Client: The target is a GNAT family acetyltransferase from Mammaliicoccus.

Target sequence: MKEIIREIRINDVENFNHLLDSVINQSEYLLFNPGEHQFSIQHQTSFLEEMITTSNSTIIVAELNDTLIGYVTIQGGKTKRNKHAAKIAMGLLPSFRNKGIGYKLLQETEAWAIRRQLHRLELTVVTENEPAYRLYEKFGFKIEGKKDETLYFNDKYYDEFMMAKIL

Starting minibinder: SVLEKLDEILNSGNENATAEALERYLKTGDIEFAKRVMKEEFGFDDLSDEEAYQLAFWFALELFPKFISSN

Here is the predicted structure of the unmutated complex.
């Protein structure tokens, strides 16, 4: 069983929507029923085209047996002063966690970022998500700060780590 | 563009307003509430239903990984 780590392609949009639905629906934060809020394939295709033609933004995906099982979004800054930095977010289907796939996604994310002349990758993660921030630390992200009670969600307050890696 | 608006939201430090709009929209389909929040908090005065939906979708890609043990 061997996953492929690659940049998203336009014809992935439907499979990517399914991946996101699966990631959301498998969390304790189940917020909607699949099918009730179907995305327009045409509009999502246009948005994805805009993202991947932007020099400092893309999505890296993990594919196994023609199924998308994980992703990293890379969103570079849009001003002259911040276009060297990108915010990232990573999602992975639960059955594929703790198998090294997150690390491989980060490896390709960094390689892509270096080729696009990004100098800094940054993210936030709730402090309770220990598997996530330990993975980021293993990959060389450093905690630059902690914000207390930055998110209120489902009747609970969450603290966040602010993490970055200089490339 | 929707990408530029998303970037503005992510750099604002006002993630709770966006999370509230997303949560309401996903639970009830109340797109007009989501558009009102985006107008009030970010000044996005003329979002179409499709633009509001796209913001909700792409913001979900940024929000849920923070909570989900996907790594």
């Amino acid at each position: 069983m061997k996953e492929i780590i690659r940049e998203i392609r336009i014809n992935d949009v439907e499979n990517f929507n399914h991946l996101l639905d699966s990631v959301i629906n498998q969390s304790e934060y189940l917020l909607f029923n699949p099918g009730e809020h179907q995305f327009s394939i045409q509009h999502q295709t246009s948005f994805l085209e805009e993202m991947i033609t932007t020099s400092n933004s893309t999505i890296i995906v993990a594919e196994l047996n023609d199924t998308l099982i994980g992703y990293v979004t890379i969103q570079g800054g849009k001003t002259k002063r911040n276009k060297h930095a990108a915010k990232i977010a990573m999602g992975l289907l639960p059955s594929f966690r703790n198998k090294g796939i997150g690390y491989k996604l980060l490896q390709e994310t960094e390689a892509w970022a270096i080729r696009r002349q990004l100098h800094r990758l940054e993210l936030t993660v709730v402090t309770e998500n220990e598997p996530a921030y330990r993975l980021y630390e293993k990959f060389g992200f450093k905690i630059e700060g902690k914000k207390d009670e930055t998110l209120y969600f489902n009747d609970k307050y969450y603290d966040e780590f602010m993490m970055a890696k200089i490339l | 563009s929707v990408l530029e608006k998303l970037d503005e939201i992510l750099n604002s430090g006002n993630e709770n307003a966006t999370a509230e709009a997303l949560e309401r929209y996903l639970k009830t389909g109340d797109i007009e509430f989501a558009k009102r929040v985006m107008k009030e908090e970010f000044g996005f005065d003329d979002l179409s239903d499709e633009e509001a939906y796209q913001l909700a979708f792409w913001f979900a890609l940024e929000l849920f990984p923070k909570f989900i043990s996907s790594n």

Consultant: Every structure and binding outcome here is a prediction from modelled complexes, with nothing measured.

Client: What do the binder mutations N16→Q and F64→T do?

Consultant: Predicted affinity is about level, so the starting design remains the incumbent. Q16, in helix 2, keeps the asparagine's hydrogen bond to the backbone of target Y152 but loses that to T150. In helix 4, F64 lies against target I24, Y29 and F153, whereas the smaller threonine meets V23 and I24. Either both changes are tolerated or their effects cancel.

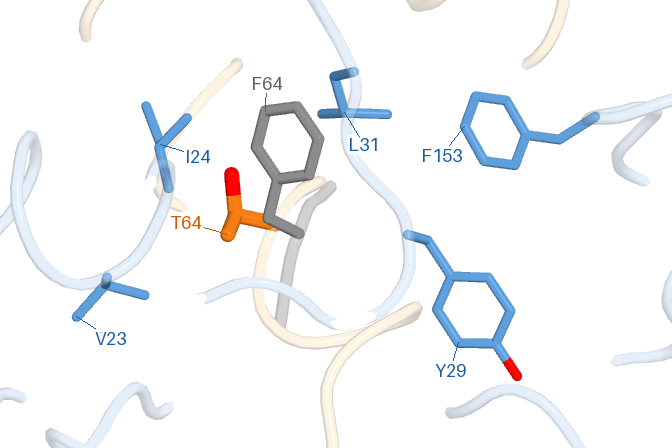
F64→T near target V23, I24, Y29 and F153, with the old side chain gray, the new one orange and target residues blue. In every panel, a dashed line is a polar contact in that particular model; the text goes by what most predictions agree on, which may be fewer bonds.

Client: What if N16→Q comes with A19→L instead?

Consultant: That pair is predicted to boost binding, and the mutant becomes the incumbent. Q16 again bonds to the backbone of target Y152. Nearby in helix 2, A19 touches only target F153, while leucine reaches L151 too. Covering more of this hydrophobic patch plausibly helps, although neither mutation appears alone.

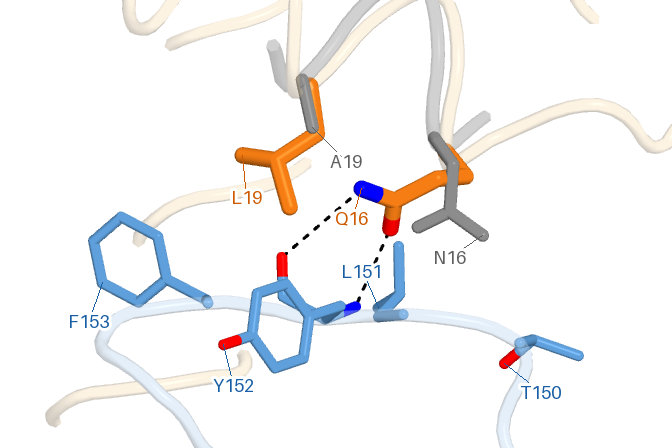
N16→Q and A19→L beside target T150, L151, Y152 and F153.

Client: Building on that, how about L6→T and E62→M?

Consultant: This mutant comes out behind in the prediction and is dropped. In helix 1, threonine replaces leucine's packing against target Q75 with a hydrogen bond. In helix 4, E62 only grazes target A89, while methionine settles against T73 and A89. Binder K66 loses its bond to the backbone of target T124, but with gains alongside the losses, the cause is unclear.

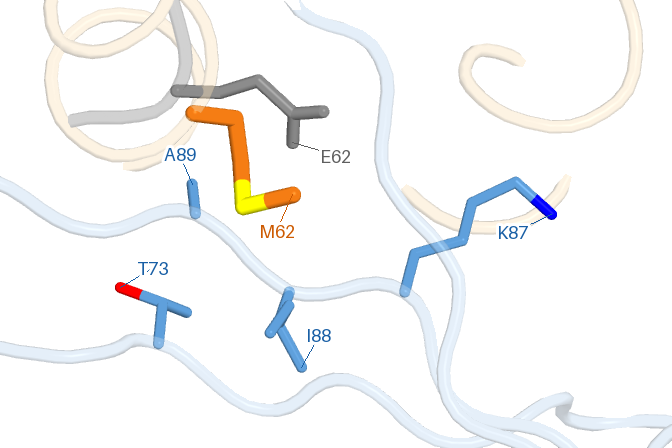
E62→M with target T73, K87, I88 and A89.

Client: And E23→R with Y25→L, both in helix 2?

Consultant: Predicted affinity is lower, so the incumbent stays. E23 rests on target F153, whereas arginine merely skims F153 and N154. Leucine gives up the tyrosine's light touch on target Q38. Binder D7 also loses its hydrogen bonds to target N82 and the K78 backbone, so the cost may extend to helix 1.

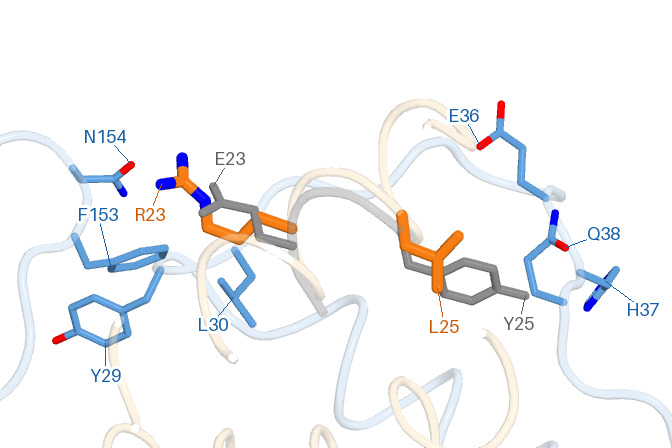
E23→R and Y25→L near target Q38, F153 and N154.

Client: What happens with L3→R and L26→R?

Consultant: They are predicted to diminish binding, and neither is kept. In helix 1, R3 retains leucine's contacts with target F47, E50 and M51 and bonds to T54 and S57, but brings a positive charge close to target K78. In helix 2, position 26 leaves target F32, H37 and F39 for E28, Y29 and L30. The binder shifts, suggesting that charged side chains fit poorly where these leucines cover aromatic rings.

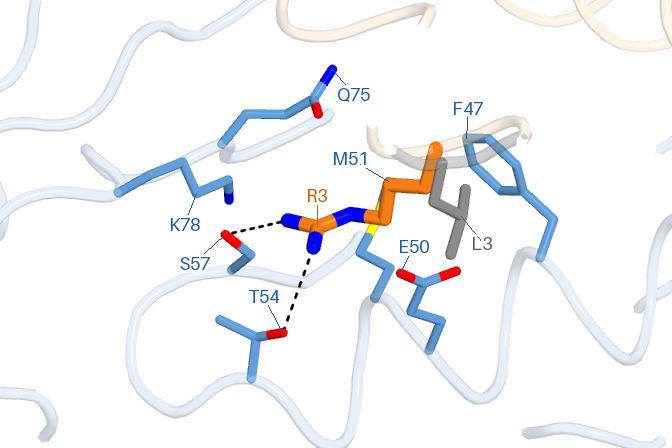
L3→R among target F47, M51, T54, S57 and K78, with the old binder laid onto the new pose.

Client: How do E15→R and S70→Q fare?

Consultant: The mutant is predicted to bind worse and is set aside. Locally it looks attractive: in helix 2, arginine turns a like-charge encounter with target E160 into a salt bridge, and in the tail, glutamine meets target M90 where serine only brushes R97 and N129. However, E15's hydrogen bond to target T124 disappears, as do binder D7's bonds, which may outweigh those gains.

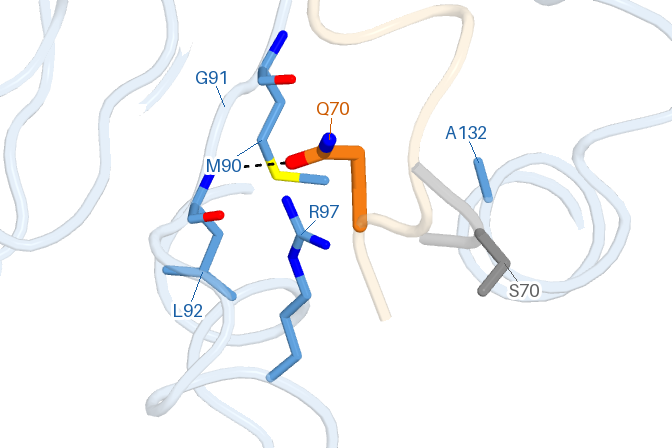
S70→Q near target M90, G91 and R97, with the old binder laid onto the new pose.

Client: What about G29→H with S70→L?

Consultant: It falls behind the incumbent in the prediction. Histidine gives loop position 29, previously without a stable partner, a contact with target E36. Leucine nestles among target M90, G91, A132 and Y136, engaging much more than serine does. Binder D7's hydrogen bonds are again missing, a possible cost, but the local contacts do not explain the decline.

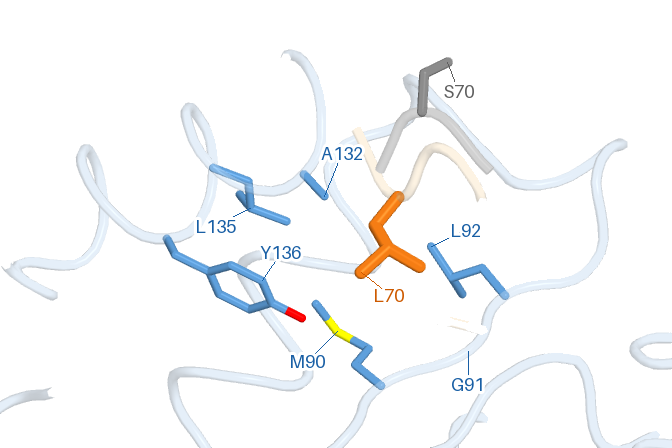
S70→L among target M90, G91, A132 and Y136, with the old binder laid onto the new pose.

Client: And the binder's E50→H together with I68→L?

Consultant: Predicted affinity is lower, and both are discarded. In helix 4, histidine preserves the glutamate's contacts with target H43 and S46 and adds a hydrogen bond to H43. In the tail, leucine extends isoleucine's contact with target V23 to Q26 and S27. The visible loss is binder K66's bond to the backbone of target T124, though K66 gains one to N129, so there is no clear explanation.

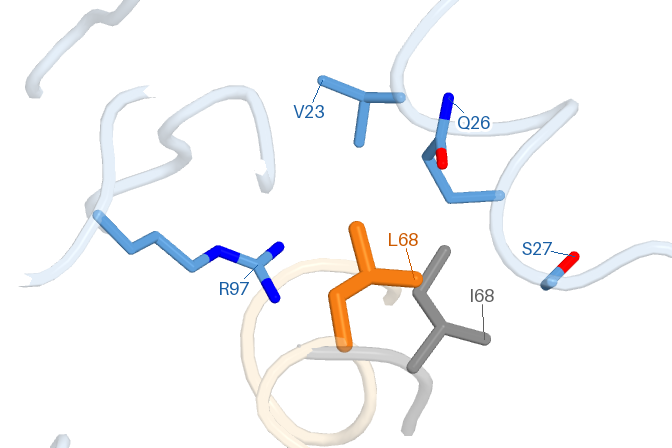
I68→L beside target V23, Q26, S27 and R97.

Client: What do E15→T and F57→I give?

Consultant: They are predicted to diminish binding greatly, so the incumbent holds. F57, in helix 4, spans target F16, L20, F39, Q44 and F47. Isoleucine keeps L20 and F39 and finds I24, but loses the rest; a shorter, branched side chain probably cannot fill this aromatic pocket. T15 also lacks the glutamate's bond to target T124, so the blame may be shared.

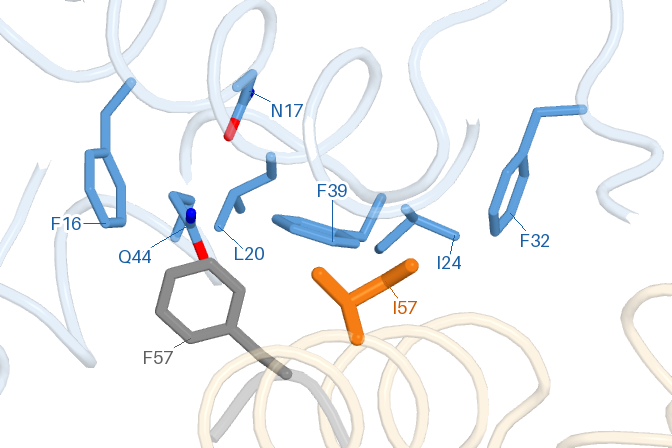
F57→I among target F16, L20, I24, F39 and Q44.

Client: How about A56→V and S69→N?

Consultant: This mutant is predicted to bind far better and takes over as the incumbent. In helix 4, alanine hardly reaches target F39, while valine's extra methyl groups sit against the ring. In the tail, position 69 trades glancing contacts with target R97 and N129 for one with E28, and binder F64 picks up target L30. Snugger hydrophobic packing is a reasonable inference, but the visible changes are modest for so large a gain, and the credit cannot be divided.

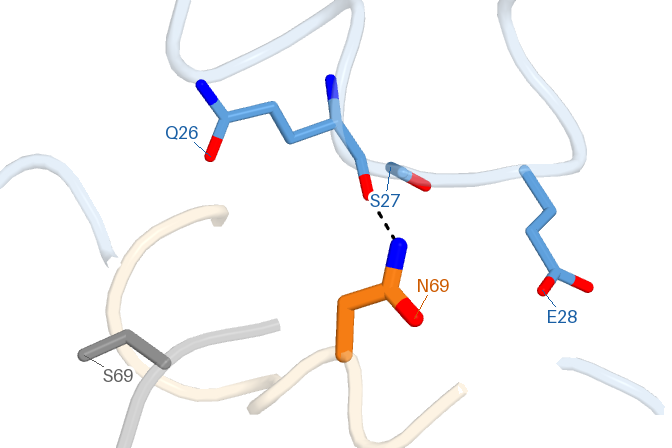
S69→N near target Q26, S27 and E28, with the old binder laid onto the new pose.

Client: From there, what do A60→G and K66→G do in helix 4?

Consultant: Predicted affinity is far lower, and neither is carried forward. A60 lies against target L20 and F39, while K66 hydrogen-bonds to target T124 and forms a salt bridge with E160. The glycines maintain none of this, and the binder moves. Glycine's flexibility may also weaken the helix.

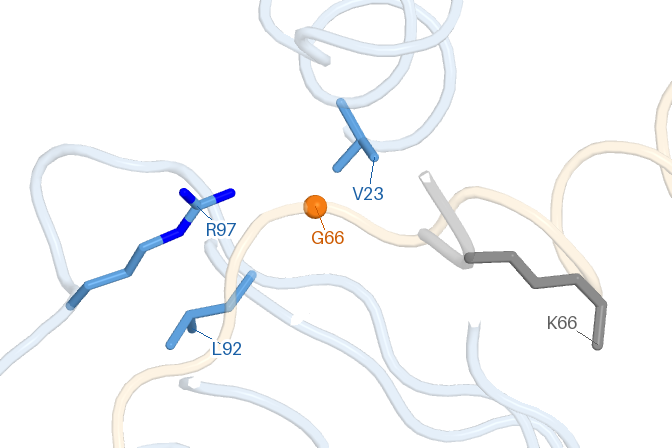
K66→G with target V23, L92 and R97, with the old binder laid onto the new pose.

Client: What if E62→M and F64→T are combined?

Consultant: The prediction is essentially unchanged, leaving the incumbent in place. Methionine firms up the glutamate's faint contact with target A89, while threonine keeps target I24 but lets go of L30. F64→T has now appeared in two neutral mutants, suggesting the ring is dispensable. The result also hints that L6→T was the costly partner of E62→M earlier, though the background differs.

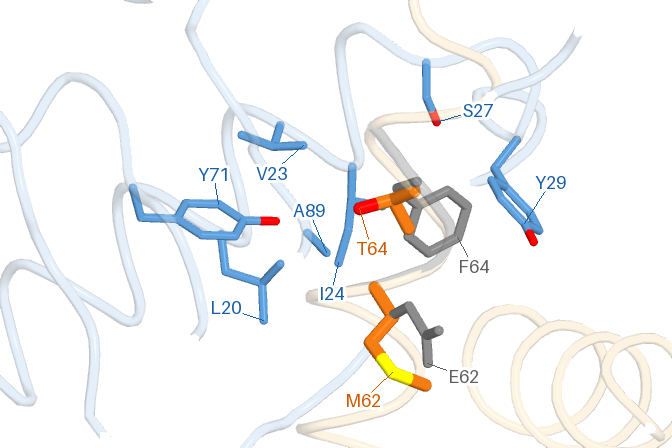
F64→T and E62→M near target V23, I24, Y71 and A89.

Client: And E15→D with E62→K?

Consultant: That mutant comes out far behind in the prediction and is dropped. The shorter aspartate loses the bond to target T124 yet stays near the negative E160. K62 makes only fleeting contact with target K87, I88 and A89, and its charge may be unwelcome beside K87. Binder K66 also loses its bond to the T124 backbone, so a disturbed polar network is a possible cause.

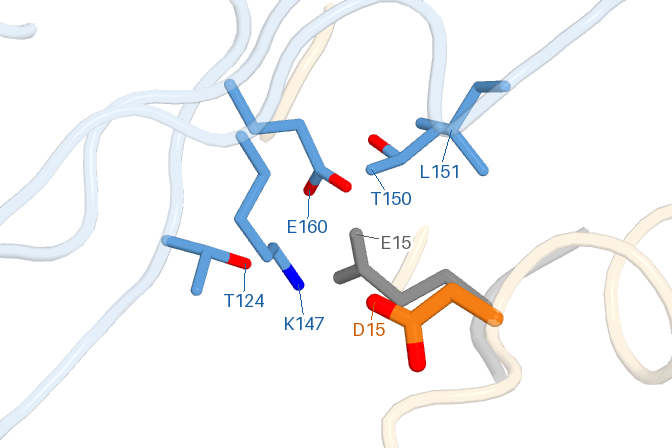
E15→D near target T124, K147, L151 and E160.

Client: What comes of E23→V and V56→M?

Consultant: Predicted binding is about the same, so the incumbent is retained. V23 keeps the glutamate's contact with target F153 and adds L30, while methionine touches target F39 more loosely than V56 does. A small gain may offset a small loss, or both positions may simply accept these hydrophobic side chains.

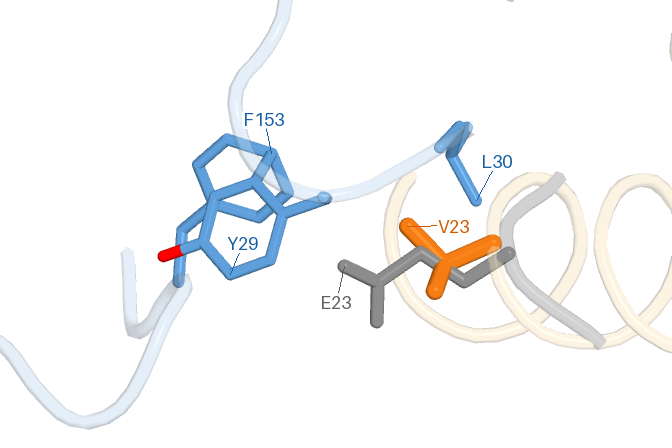
E23→V beside target Y29, L30 and F153.

Client: How does the binder respond to E50→M and K66→R?

Consultant: It is predicted to bind much worse, and both are rejected. Methionine loses the glutamate's hydrogen bond to target S46 and most of its contact with H43. Arginine keeps the salt bridge to target E160 and lies along T124 and V125, but lacks lysine's hydrogen bonds to T124; binder E15 loses its bond there too. Conserving charge may not be enough at 66, though M50 could also be responsible.

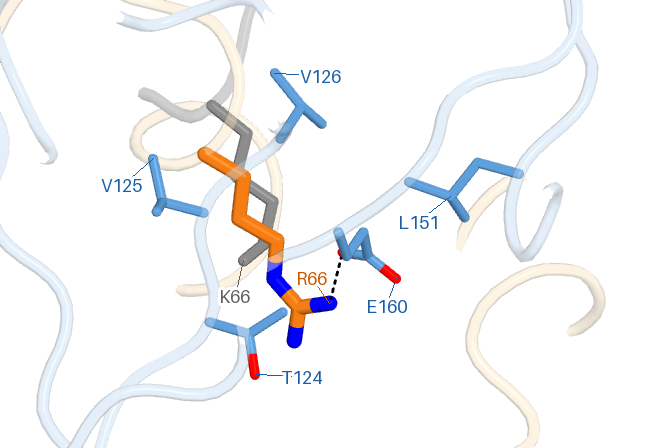
K66→R with target T124, V125, V126 and E160.

Client: What about L22→I and I68→H?

Consultant: These are predicted to diminish binding sharply, so the incumbent stands. In helix 2, isoleucine loses leucine's slight contact with target F39. Histidine bonds to the backbone of target V23, where I68 only grazes R97. The binder repositions, and its L6 and D7 lose contacts with target Q75, G77 and K78, which may cost more than the new bond supplies.

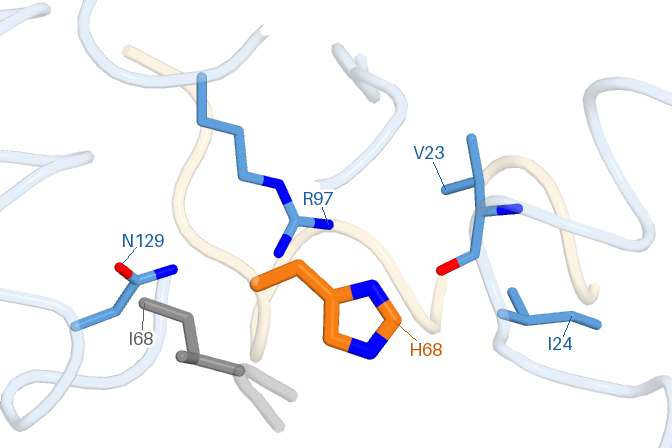
I68→H near target V23, I24, R97 and N129.

Client: And binder E50→M paired with F67→Y?

Consultant: Predicted affinity is much lower, and the pair is not kept. M50 touches target H43 but again lacks the S46 bond. Just past helix 4, F67 sits among target L151, F153 and Y158; tyrosine keeps L151 but exchanges the others for Y29 and V126, perhaps to accommodate its hydroxyl. Both mutants containing M50 fare badly, which casts suspicion on it without clearing its partners.

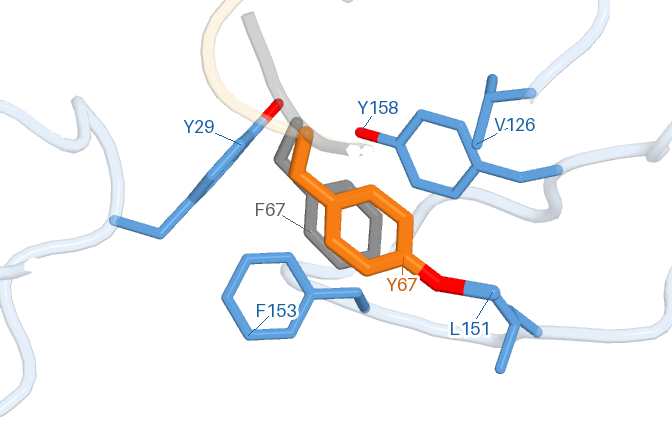
F67→Y among target Y29, V126, L151, F153 and Y158.

Client: What do L3→Y and K27→W do?

Consultant: The mutant lands far behind the incumbent in the prediction. Tyrosine retains leucine's target neighbours and adds hydrogen bonds to S57 and K78, while position 27, in helix 2, moves from target F32 to L31. The binder sits differently, with its L6 losing target Q75 and its D7 losing G77 and the K78 backbone. One or both bulky rings may push it out of place.

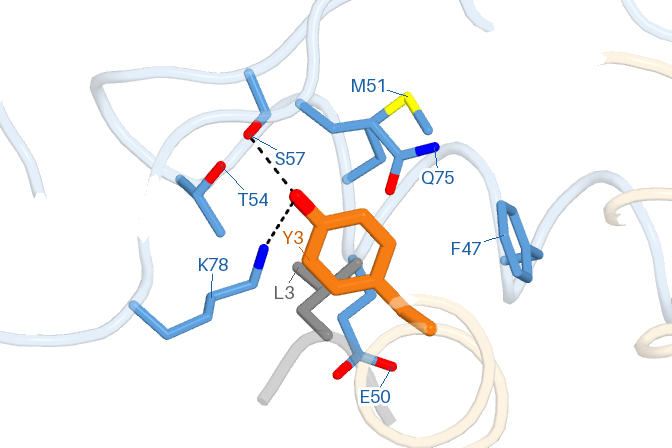
L3→Y among target F47, E50, M51, S57 and K78.

Client: Which design is best overall?

Consultant: The one carrying N16→Q, A19→L, A56→V and S69→N. It is predicted to bind far better than the start, with a confidently modelled interface.

Final sequence: SVLEKLDEILNSGNEQATLEALERYLKTGDIEFAKRVMKEEFGFDDLSDEEAYQLVFWFALELFPKFINSN

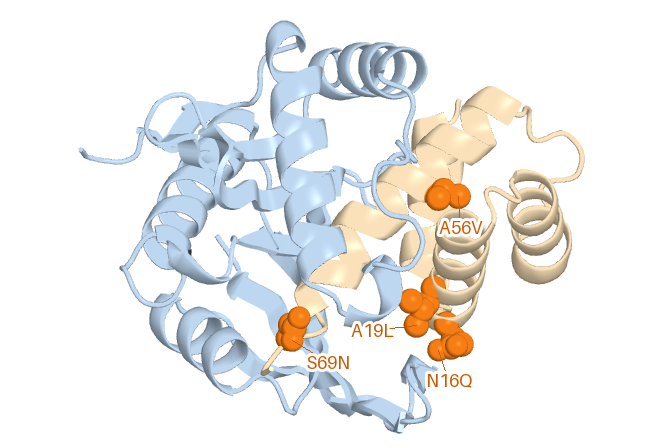
The whole final complex, with the target pale blue, the binder pale orange and side chains that differ from the start as orange spheres.

Client: So what does this target want from a binder?

Consultant: The predictions favor a hydrophobic face on helix 4, with F57, W58, A60 and L61 covering the target surface around F16, L20, F39 and F47. They also favor modest hydrophobic enlargement, as in L19 on target F153 and V56 on target F39, accompanied by Q16 and N69. Leucines suit binder positions 3 and 26, and phenylalanine suits 67, against target L151, F153 and Y158.

Around that core, they favor specific polar side chains on the binder: D7 for target K78 and N82, E50 for target S46, E15 for target T124, and K66 for both T124 and E160. Binder position 64 appears to tolerate threonine, 62 methionine and 23 valine.

Because the mutations come in pairs, these individual preferences are inferences. The predictions argue against glycines in helix 4, shrinking F57, arginine or a large ring at 3, and disturbing the bonds to target T124 or S46. New contacts at binder positions 68 and 70 deserve caution too, since they repeatedly come with lost hydrogen bonds elsewhere and lower predicted affinity.